# Fitting an antibody to a Pseudomonas DUF1652 protein

The covered surface of this target, a DUF1652 domain-containing protein from Pseudomonas, combines a helical face of charged and hydrophobic side chains with neighbouring strands and loops. The binder is an antibody Fv whose heavy chain (HC) lies mostly on the helical face, while its light chain (LC) reaches both regions.

Target sequence: MISLLELRHIIETAFLPTQCVCTIDADNRLMVQLINPVTQVEELTVAGIDPVDLSSSRAIAKFVVEIKEEARLRRDASVRSYRRG

Starting binder: VH: QVQLVQSGAEVKKPGASVKVSCKASGYTFSNSYVNWMRQAPGQGLEWMGWIKESNGETTYADKFQGRVTFTLDTSISTAYMELSRLRSDDTAVYYCARQSWIQDDLAYWGQGTLVTVSS VL: DVVMTQSPLSLPVTLGQPASISCRSSQSLVDSQGVSYLHWYLQKPGQSPQLLIYLASKRQSGVPDRFSGSGSGTDFTLKISRVEAEDVGVYYCMQSKQYPLTFGQGTKLEIK

Predicted starting complex, target first:
Amino acid sequence: MISLLELRHIIETAFLPTQCVCTIDADNRLMVQLINPVTQVEELTVAGIDPVDLSSSRAIAKFVVEIKEEARLRRDASVRSYRRG
Amino acid sequence: QVQLVQSGAEVKKPGASVKVSCKASGYTFSNSYVNWMRQAPGQGLEWMGWIKESNGETTYADKFQGRVTFTLDTSISTAYMELSRLRSDDTAVYYCARQSWIQDDLAYWGQGTLVTVSS
Amino acid sequence: DVVMTQSPLSLPVTLGQPASISCRSSQSLVDSQGVSYLHWYLQKPGQSPQLLIYLASKRQSGVPDRFSGSGSGTDFTLKISRVEAEDVGVYYCMQSKQYPLTFGQGTKLEIK
């Protein structure tokens, strides 16, 4: 098992150049925030992640891929939905 | 980009069944849940349950347990909701919505399917 | 079941003025991390609901910054700093802390 500090580091570096802030609280739950490095707008926040679910390299990679995909999908949807008003 | 396209409006008599389809595109149909909601005319939203895209596992709200069935056809990225023994108070717009496995919110909704149950 | 109670149920607002909608849950929606599993949706006339705010305070991508969410635990507020004509519709809060997912009754925002 990798340490929580190592896990945080792996996650935060996996999204470069997109800024990622990974917060771990006293109950060892993760919150992952993606921030656009140019605009500083928070693009997506994922919370309530149990590190037990991220216990292997494969699980971590899958998690990172899913966050990237979800952020992309939300950007695409928001351009269409709200613009039409 | 994510689209959920639902089947067209249905008119049914009490006691019949209805099956609504929800065809997904713009994402990999294996990494999320299809949720079903309904909205009676002039009323609020009511959650009916979900089906997991990867394996067909279902959860039904207690109110609908025994009358609703969710199914999948993964070959065409489509989810189905079947409601049986229809009553006039089942008249509503039925929605599907995608929920990713990493988020609890419902960010992507179908256009809705009006089901009218009348004598 | 978690009961979600919205107020007001009808909200006539003068164009350009602020609006505030309250949502209260019958059970706490906050987890051990301090995150509240409360989301806000807008259903414009003739449309499907659209996500505005998730996790109580996070704006969905593309939502104008005149929308803001606040609150934690059981009491939540959606604010619109200056109402525009496109904001007309019914606003719903939804909790995702536990199943079944439950919605507030809706708040109908109208321009008076």

Every structure here is predicted, and every change in binding is computed from those structures rather than measured. Numbering is sequential along each chain, and binder residues carry an HC or LC label. Each variant is compared with the template, the best design so far.

## Variant 1

Does LC Y37E + LC Q60A give better affinity than the template has?

Prediction: No, poorer affinity. In the template, LC Q60 in CDR-L2 hydrogen-bonds to and rests against target R74, while LC Y37 in CDR-L1 grazes target A47 and G48. Alanine cannot make that side-chain bond, a possible cost, but the variant has no reliable pose to inspect. Neither swap is kept.

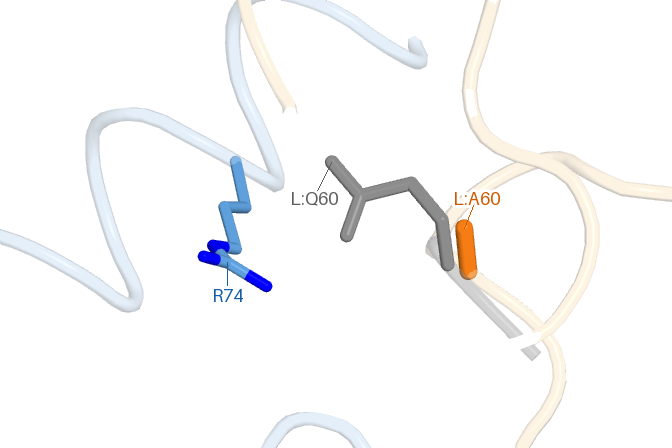
LC Q60A beside target R74, with the old side chain gray, the new one orange and the target's residues blue. Throughout, dashed lines are the polar contacts of just the one model drawn; the text counts only contacts that most of the models share.

## Variant 2

How is binding affected by HC I102Y + LC Y54W?

Prediction: It isn't, really. HC I102 in CDR-H3 sits against target V46, F63, I67 and E70; tyrosine trades E70 for a hydrogen bond to E66. Framework LC Y54 bonds to the backbone of target T45, whereas tryptophan simply lies along E42 to T45. HC W101 also loses its packing, so gains and losses may cancel. The template stays.

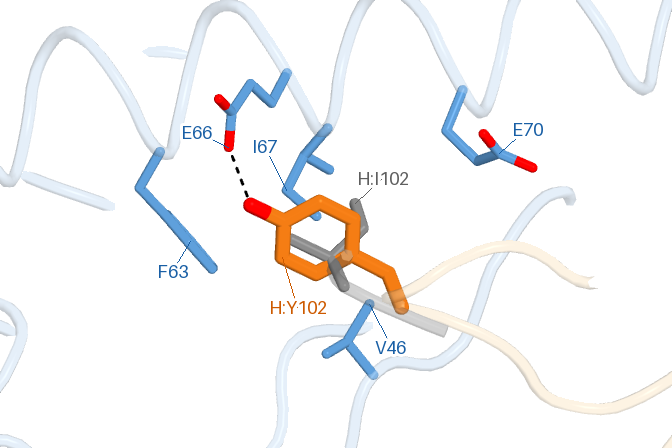
HC I102Y among target V46, F63, E66, I67 and E70.

## Variant 3

Does HC W101Y + LC S61D weaken or strengthen the association?

Prediction: It does neither. HC W101 in CDR-H3 covers target F63 and E66, while the smaller tyrosine only skims E66. In CDR-L2, LC S61D exchanges a backbone hydrogen bond to target S78 for packing against R75 and S78. The tryptophan's contacts seem dispensable in this pairing, and the template is unchanged.

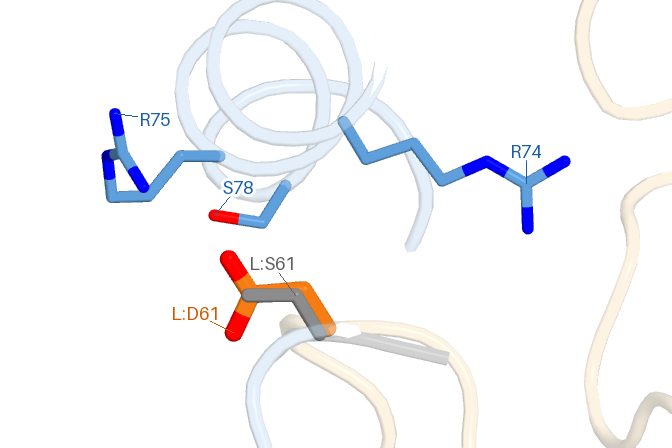
LC S61D near target R74, R75 and S78.

## Variant 4

Would HC G26S + HC I102Y help or hurt the interaction?

Prediction: Hurt. HC position 26 in CDR-H1 stays at the fringe of target R72 and L73. HC Y102 packs as in variant 2 but makes no bond to target E66, and HC Q103 loses its bond to the target T45 backbone. These missing bonds may explain the drop, though neither swap is isolated. Both are discarded.

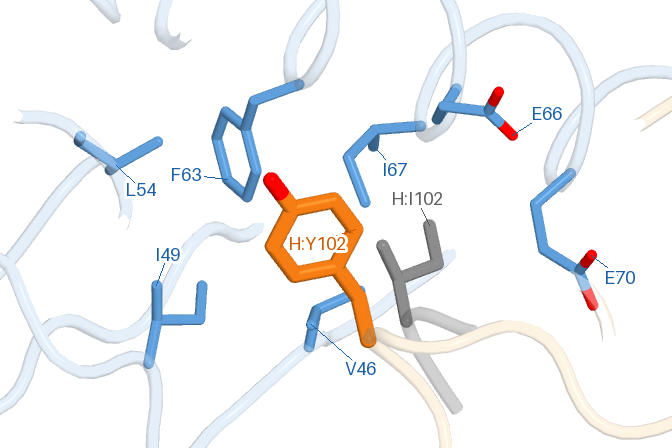
HC I102Y with target V46, F63, E66, I67 and their neighbours.

## Variant 5

How does binding shift, if at all, with HC Q103N + LC Y54L?

Prediction: It shifts sharply downward. HC Q103 in CDR-H3 and LC Y54 both hydrogen-bond to the backbone of target T45. Asparagine has less reach and leucine has no hydroxyl, so both links to the strand could fail, although the variant cannot be placed confidently. The template stands.

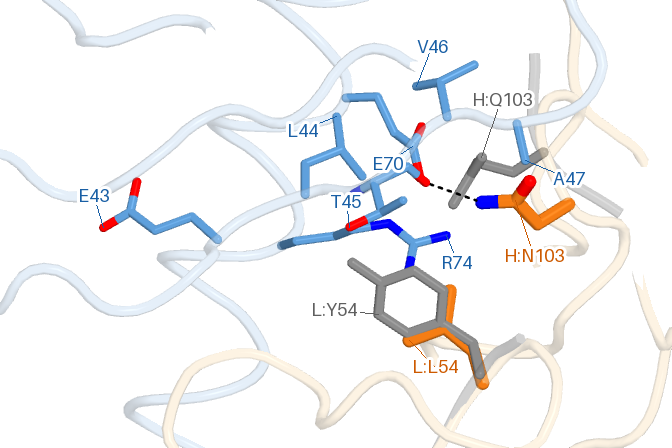
HC Q103N + LC Y54L around target E43 to A47, E70 and R74.

## Variant 6

Does LC Y37I + LC Q60D improve on the template's affinity?

Prediction: No, about equal affinity. LC I37 has no lasting target contact, but the tyrosine has little to lose. LC D60 turns a hydrogen bond with target R74 into a salt bridge, a natural pairing of opposite charges. HC W101 and HC I102 both leave target F63, perhaps offsetting that gain. Neither swap carries forward.

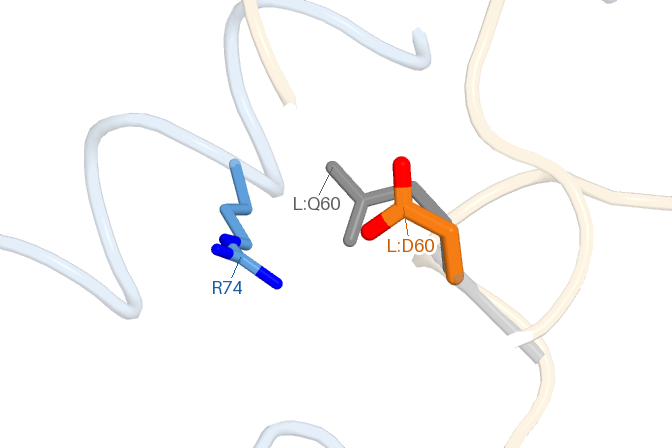
LC Q60D next to target R74.

## Variant 7

How is binding affected by HC Y108A + LC S32M?

Prediction: Very negatively. HC Y108 in CDR-H3 lies across target L73, R74 and A77 and bonds to the R74 backbone. LC S32 in CDR-L1 hydrogen-bonds to target D27. Removing the ring, the serine hydroxyl or both is a plausible cause, but no dependable pose confirms it. The template remains.

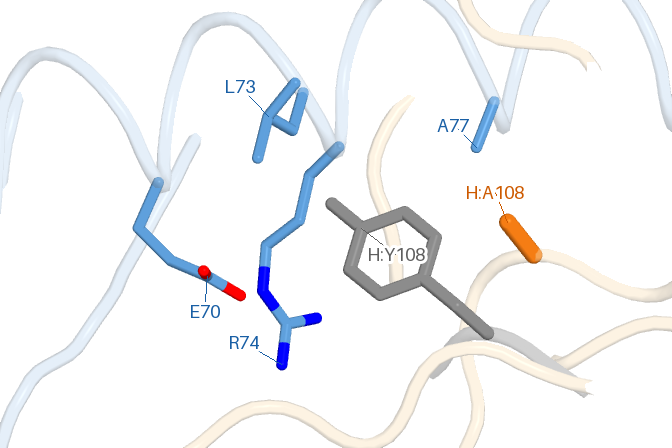
HC Y108A with target E70, L73, R74 and A77.

## Variant 8

Does HC G26Y + LC Q33I weaken or strengthen the association?

Prediction: It weakens it. HC Y26 finds no steady partner. LC Q33 in CDR-L1 touches target D25 and R29 and bonds to the G48 backbone; isoleucine instead rests on T23, D25 and M31. That nonpolar contact may not repay the lost hydrogen bond. Both swaps are dropped.

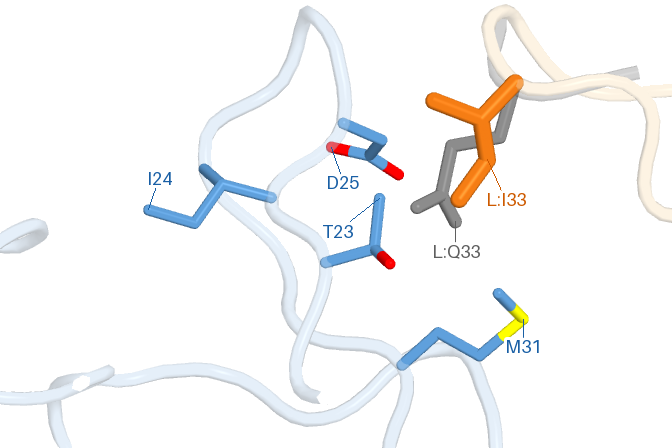
LC Q33I near target T23, I24, D25 and M31, with the old binder laid onto the new pose.

## Variant 9

Would HC R98E + LC S32N help or hurt the interaction?

Prediction: Hurt, badly. HC R98 in CDR-H3 forms a salt bridge with target E70, so glutamate would probably replace attraction with repulsion. The larger LC N32 might also disturb the bond to target D27. The variant's placement is too uncertain to check either idea, and the template stays.

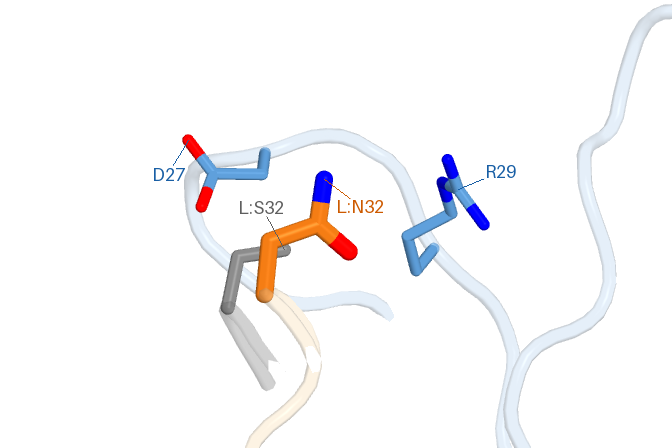
LC S32N beside target D27 and R29, with the variant laid onto the template's pose.

## Variant 10

How does binding shift, if at all, with HC Y108W + LC Y54M?

Prediction: It doesn't shift. HC W108 still covers target L73, R74 and A77 without the backbone bond, suggesting that another aromatic ring can serve here. LC M54 gives up target T45, while HC S100 gains a possibly compensating bond to target E70. The template is retained.

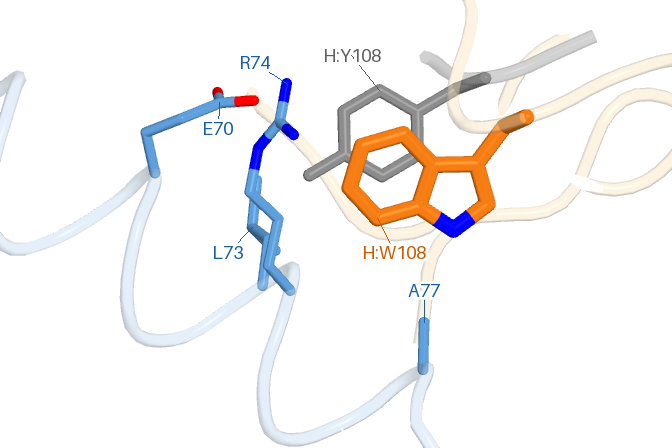
HC Y108W with target E70, L73, R74 and A77.

## Variant 11

Does HC W101R + LC Y54Q give better affinity than the template has?

Prediction: Yes, better affinity. HC R101 replaces packing against target F63 and E66 with a salt bridge to E66. LC Q54 loses the backbone bond and only brushes target T45 and R74, so the new charge pair is the likelier source of the gain, though it is not tested alone. Both swaps enter the template.

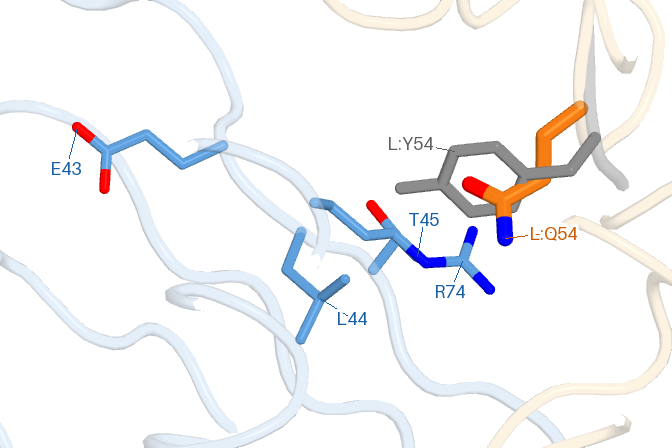
LC Y54Q near target E43, L44, T45 and R74.

## Variant 12

How is binding affected by HC Q103R + HC D105Y?

Prediction: Negatively, by a wide margin. HC D105 in CDR-H3 pairs with target R74, and HC Q103 bonds to the target T45 backbone. The swaps remove a negative charge and add a positive one near R74, which plausibly repels it, but no trustworthy pose emerges. Neither is kept.

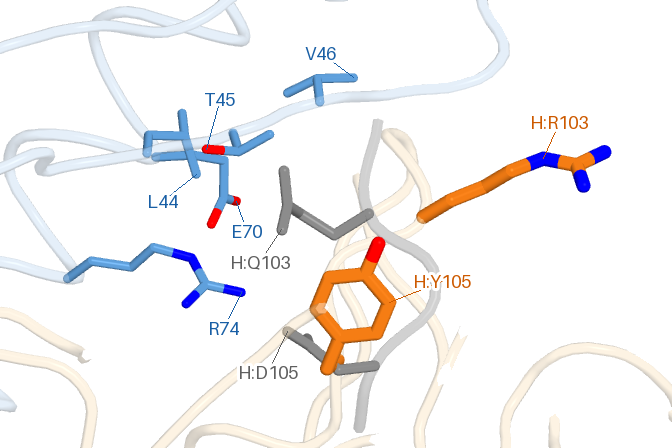
HC Q103R + HC D105Y among target L44, T45, V46, E70 and R74.

## Variant 13

Does LC S32Y + LC Q60D weaken or strengthen the association?

Prediction: It weakens it greatly. LC S32 bonds to target D25 in this template, whereas tyrosine hardly meets D25, D27 or R29. Packing against target F63, A47 and T45 also thins. LC D60 bridges to target R74 as in the neutral variant 6, so suspicion falls on the bulky tyrosine, although the templates differ. Both swaps are set aside.

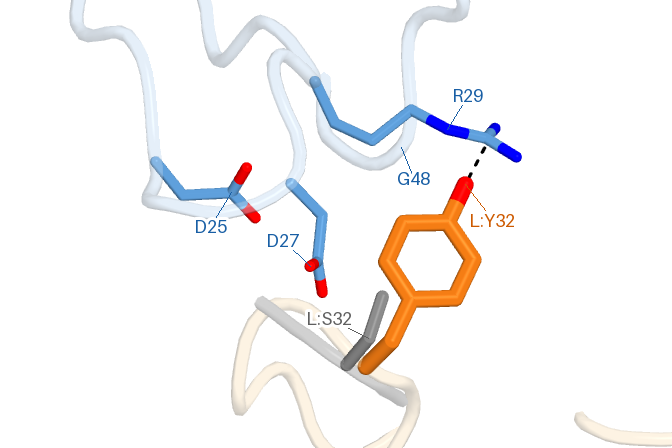
LC S32Y near target D25, D27, R29 and G48, with the old binder laid onto the new pose.

## Variant 14

Would HC I102W + LC Q54Y help or hurt the interaction?

Prediction: Help. HC W102 leaves target V46 but keeps F63 and I67 and hydrogen-bonds to E66. Its broad ring and NH donor seem well suited to a hydrophobic patch bordered by an acid. Restoring LC Y54 recovers the packing and backbone bond at target T45. Either swap may contribute, and both join the template.

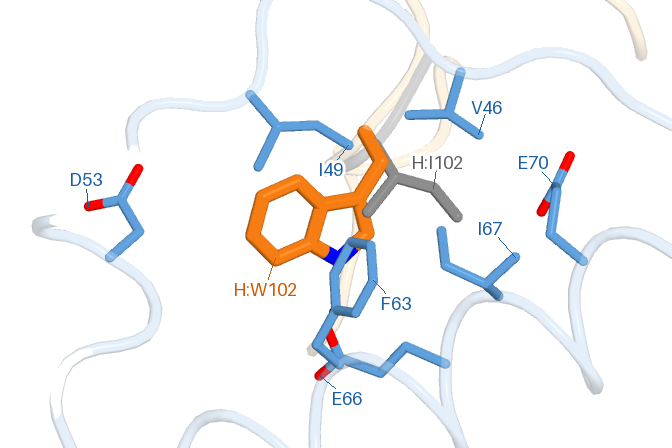
HC I102W among target V46, D53, F63, E66, I67 and their neighbours.

## Variant 15

How does binding shift, if at all, with HC S54D + HC Y108F?

Prediction: It shifts upward. HC F108 rests against target L73 and R74, giving up tyrosine's backbone bonds and its contact with A77. HC position 54 in CDR-H2 has no stable target contact before or after. Elsewhere, LC D31 gains a salt bridge to target R29 as other LC contacts lapse. The contacts do not clearly explain the gain, but both swaps carry forward.

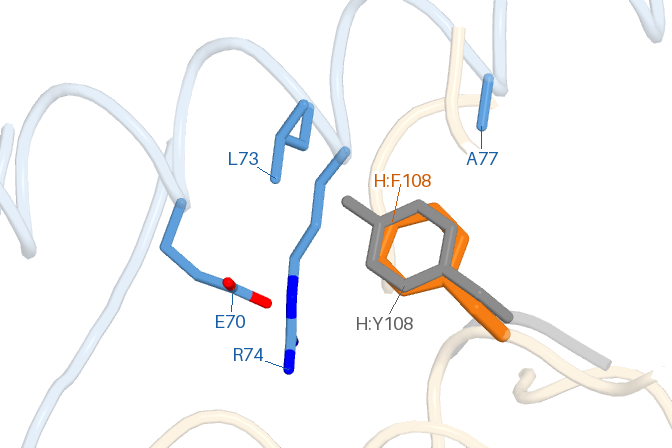
HC Y108F with target E70, L73, R74 and A77.

## Variant 16

Does LC D31N + LC K58G improve on the template's affinity?

Prediction: No, poorer affinity. LC D31 in CDR-L1 pairs with target R29, despite lying near the like-charged D25. LC K58 in CDR-L2 pairs with target E42 and leans on T45. Neither replacement holds a contact, so losing the salt bridges probably outweighs any relief from repulsion. The template stays.

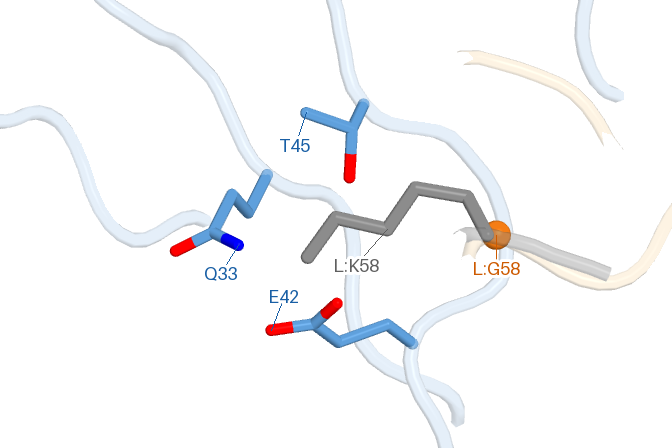
LC K58G beside target Q33, E42 and T45.

## Variant 17

How is binding affected by HC W102R + HC A107E?

Prediction: Very negatively. HC W102 sits against target D53, F63 and I67 and bonds to E66, so arginine would bring a charge into a partly hydrophobic site. HC A107 in CDR-H3 just reaches target R74, and glutamate may fit poorly there. With no credible pose, the cause stays uncertain. Neither swap is kept.

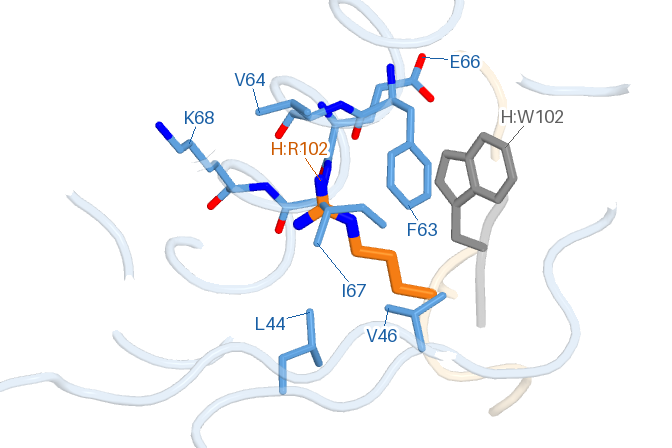
HC W102R near target V46, F63, E66 and I67, with the variant laid onto the template's pose.

## What this target wants

The best design is variant 15, predicted to bind far better than the start. It carries HC S54D + HC W101R + HC I102W + HC Y108F, with the LC back at its starting sequence.

Final binder: VH: QVQLVQSGAEVKKPGASVKVSCKASGYTFSNSYVNWMRQAPGQGLEWMGWIKEDNGETTYADKFQGRVTFTLDTSISTAYMELSRLRSDDTAVYYCARQSRWQDDLAFWGQGTLVTVSS VL: DVVMTQSPLSLPVTLGQPASISCRSSQSLVDSQGVSYLHWYLQKPGQSPQLLIYLASKRQSGVPDRFSGSGSGTDFTLKISRVEAEDVGVYYCMQSKQYPLTFGQGTKLEIK

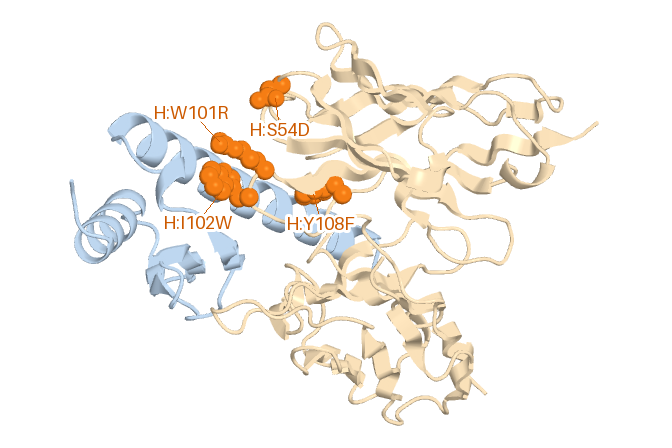
The whole final complex, with the target pale blue, the binder pale orange and side chains that differ from the start as orange spheres.

Because the swaps come in pairs, preferences at single positions are inferences. On the helical face, the predictions favor complementary charges in CDR-H3: HC R98 for target E70, HC R101 for target E66 and HC D105 for target R74. They also favor tryptophan at HC 102 against target F63 and I67, and an aromatic ring at HC 108 over target L73 and R74, where a hydroxyl appears optional.

Along the strands and loops, they favor polar partners: HC Q103 and LC Y54 for the target T45 backbone, LC Q33 for the target G48 backbone, and small LC S32 beside target D25 and D27. LC 54 appears fairly tolerant of replacement. LC D31 and LC K58 supply opposite charges for target R29 and E42.

The changes to avoid, by these predictions, are removing or reversing those paired charges, replacing HC Q103, enlarging LC S32, stripping the ring from HC 108 and placing a charge at HC 102.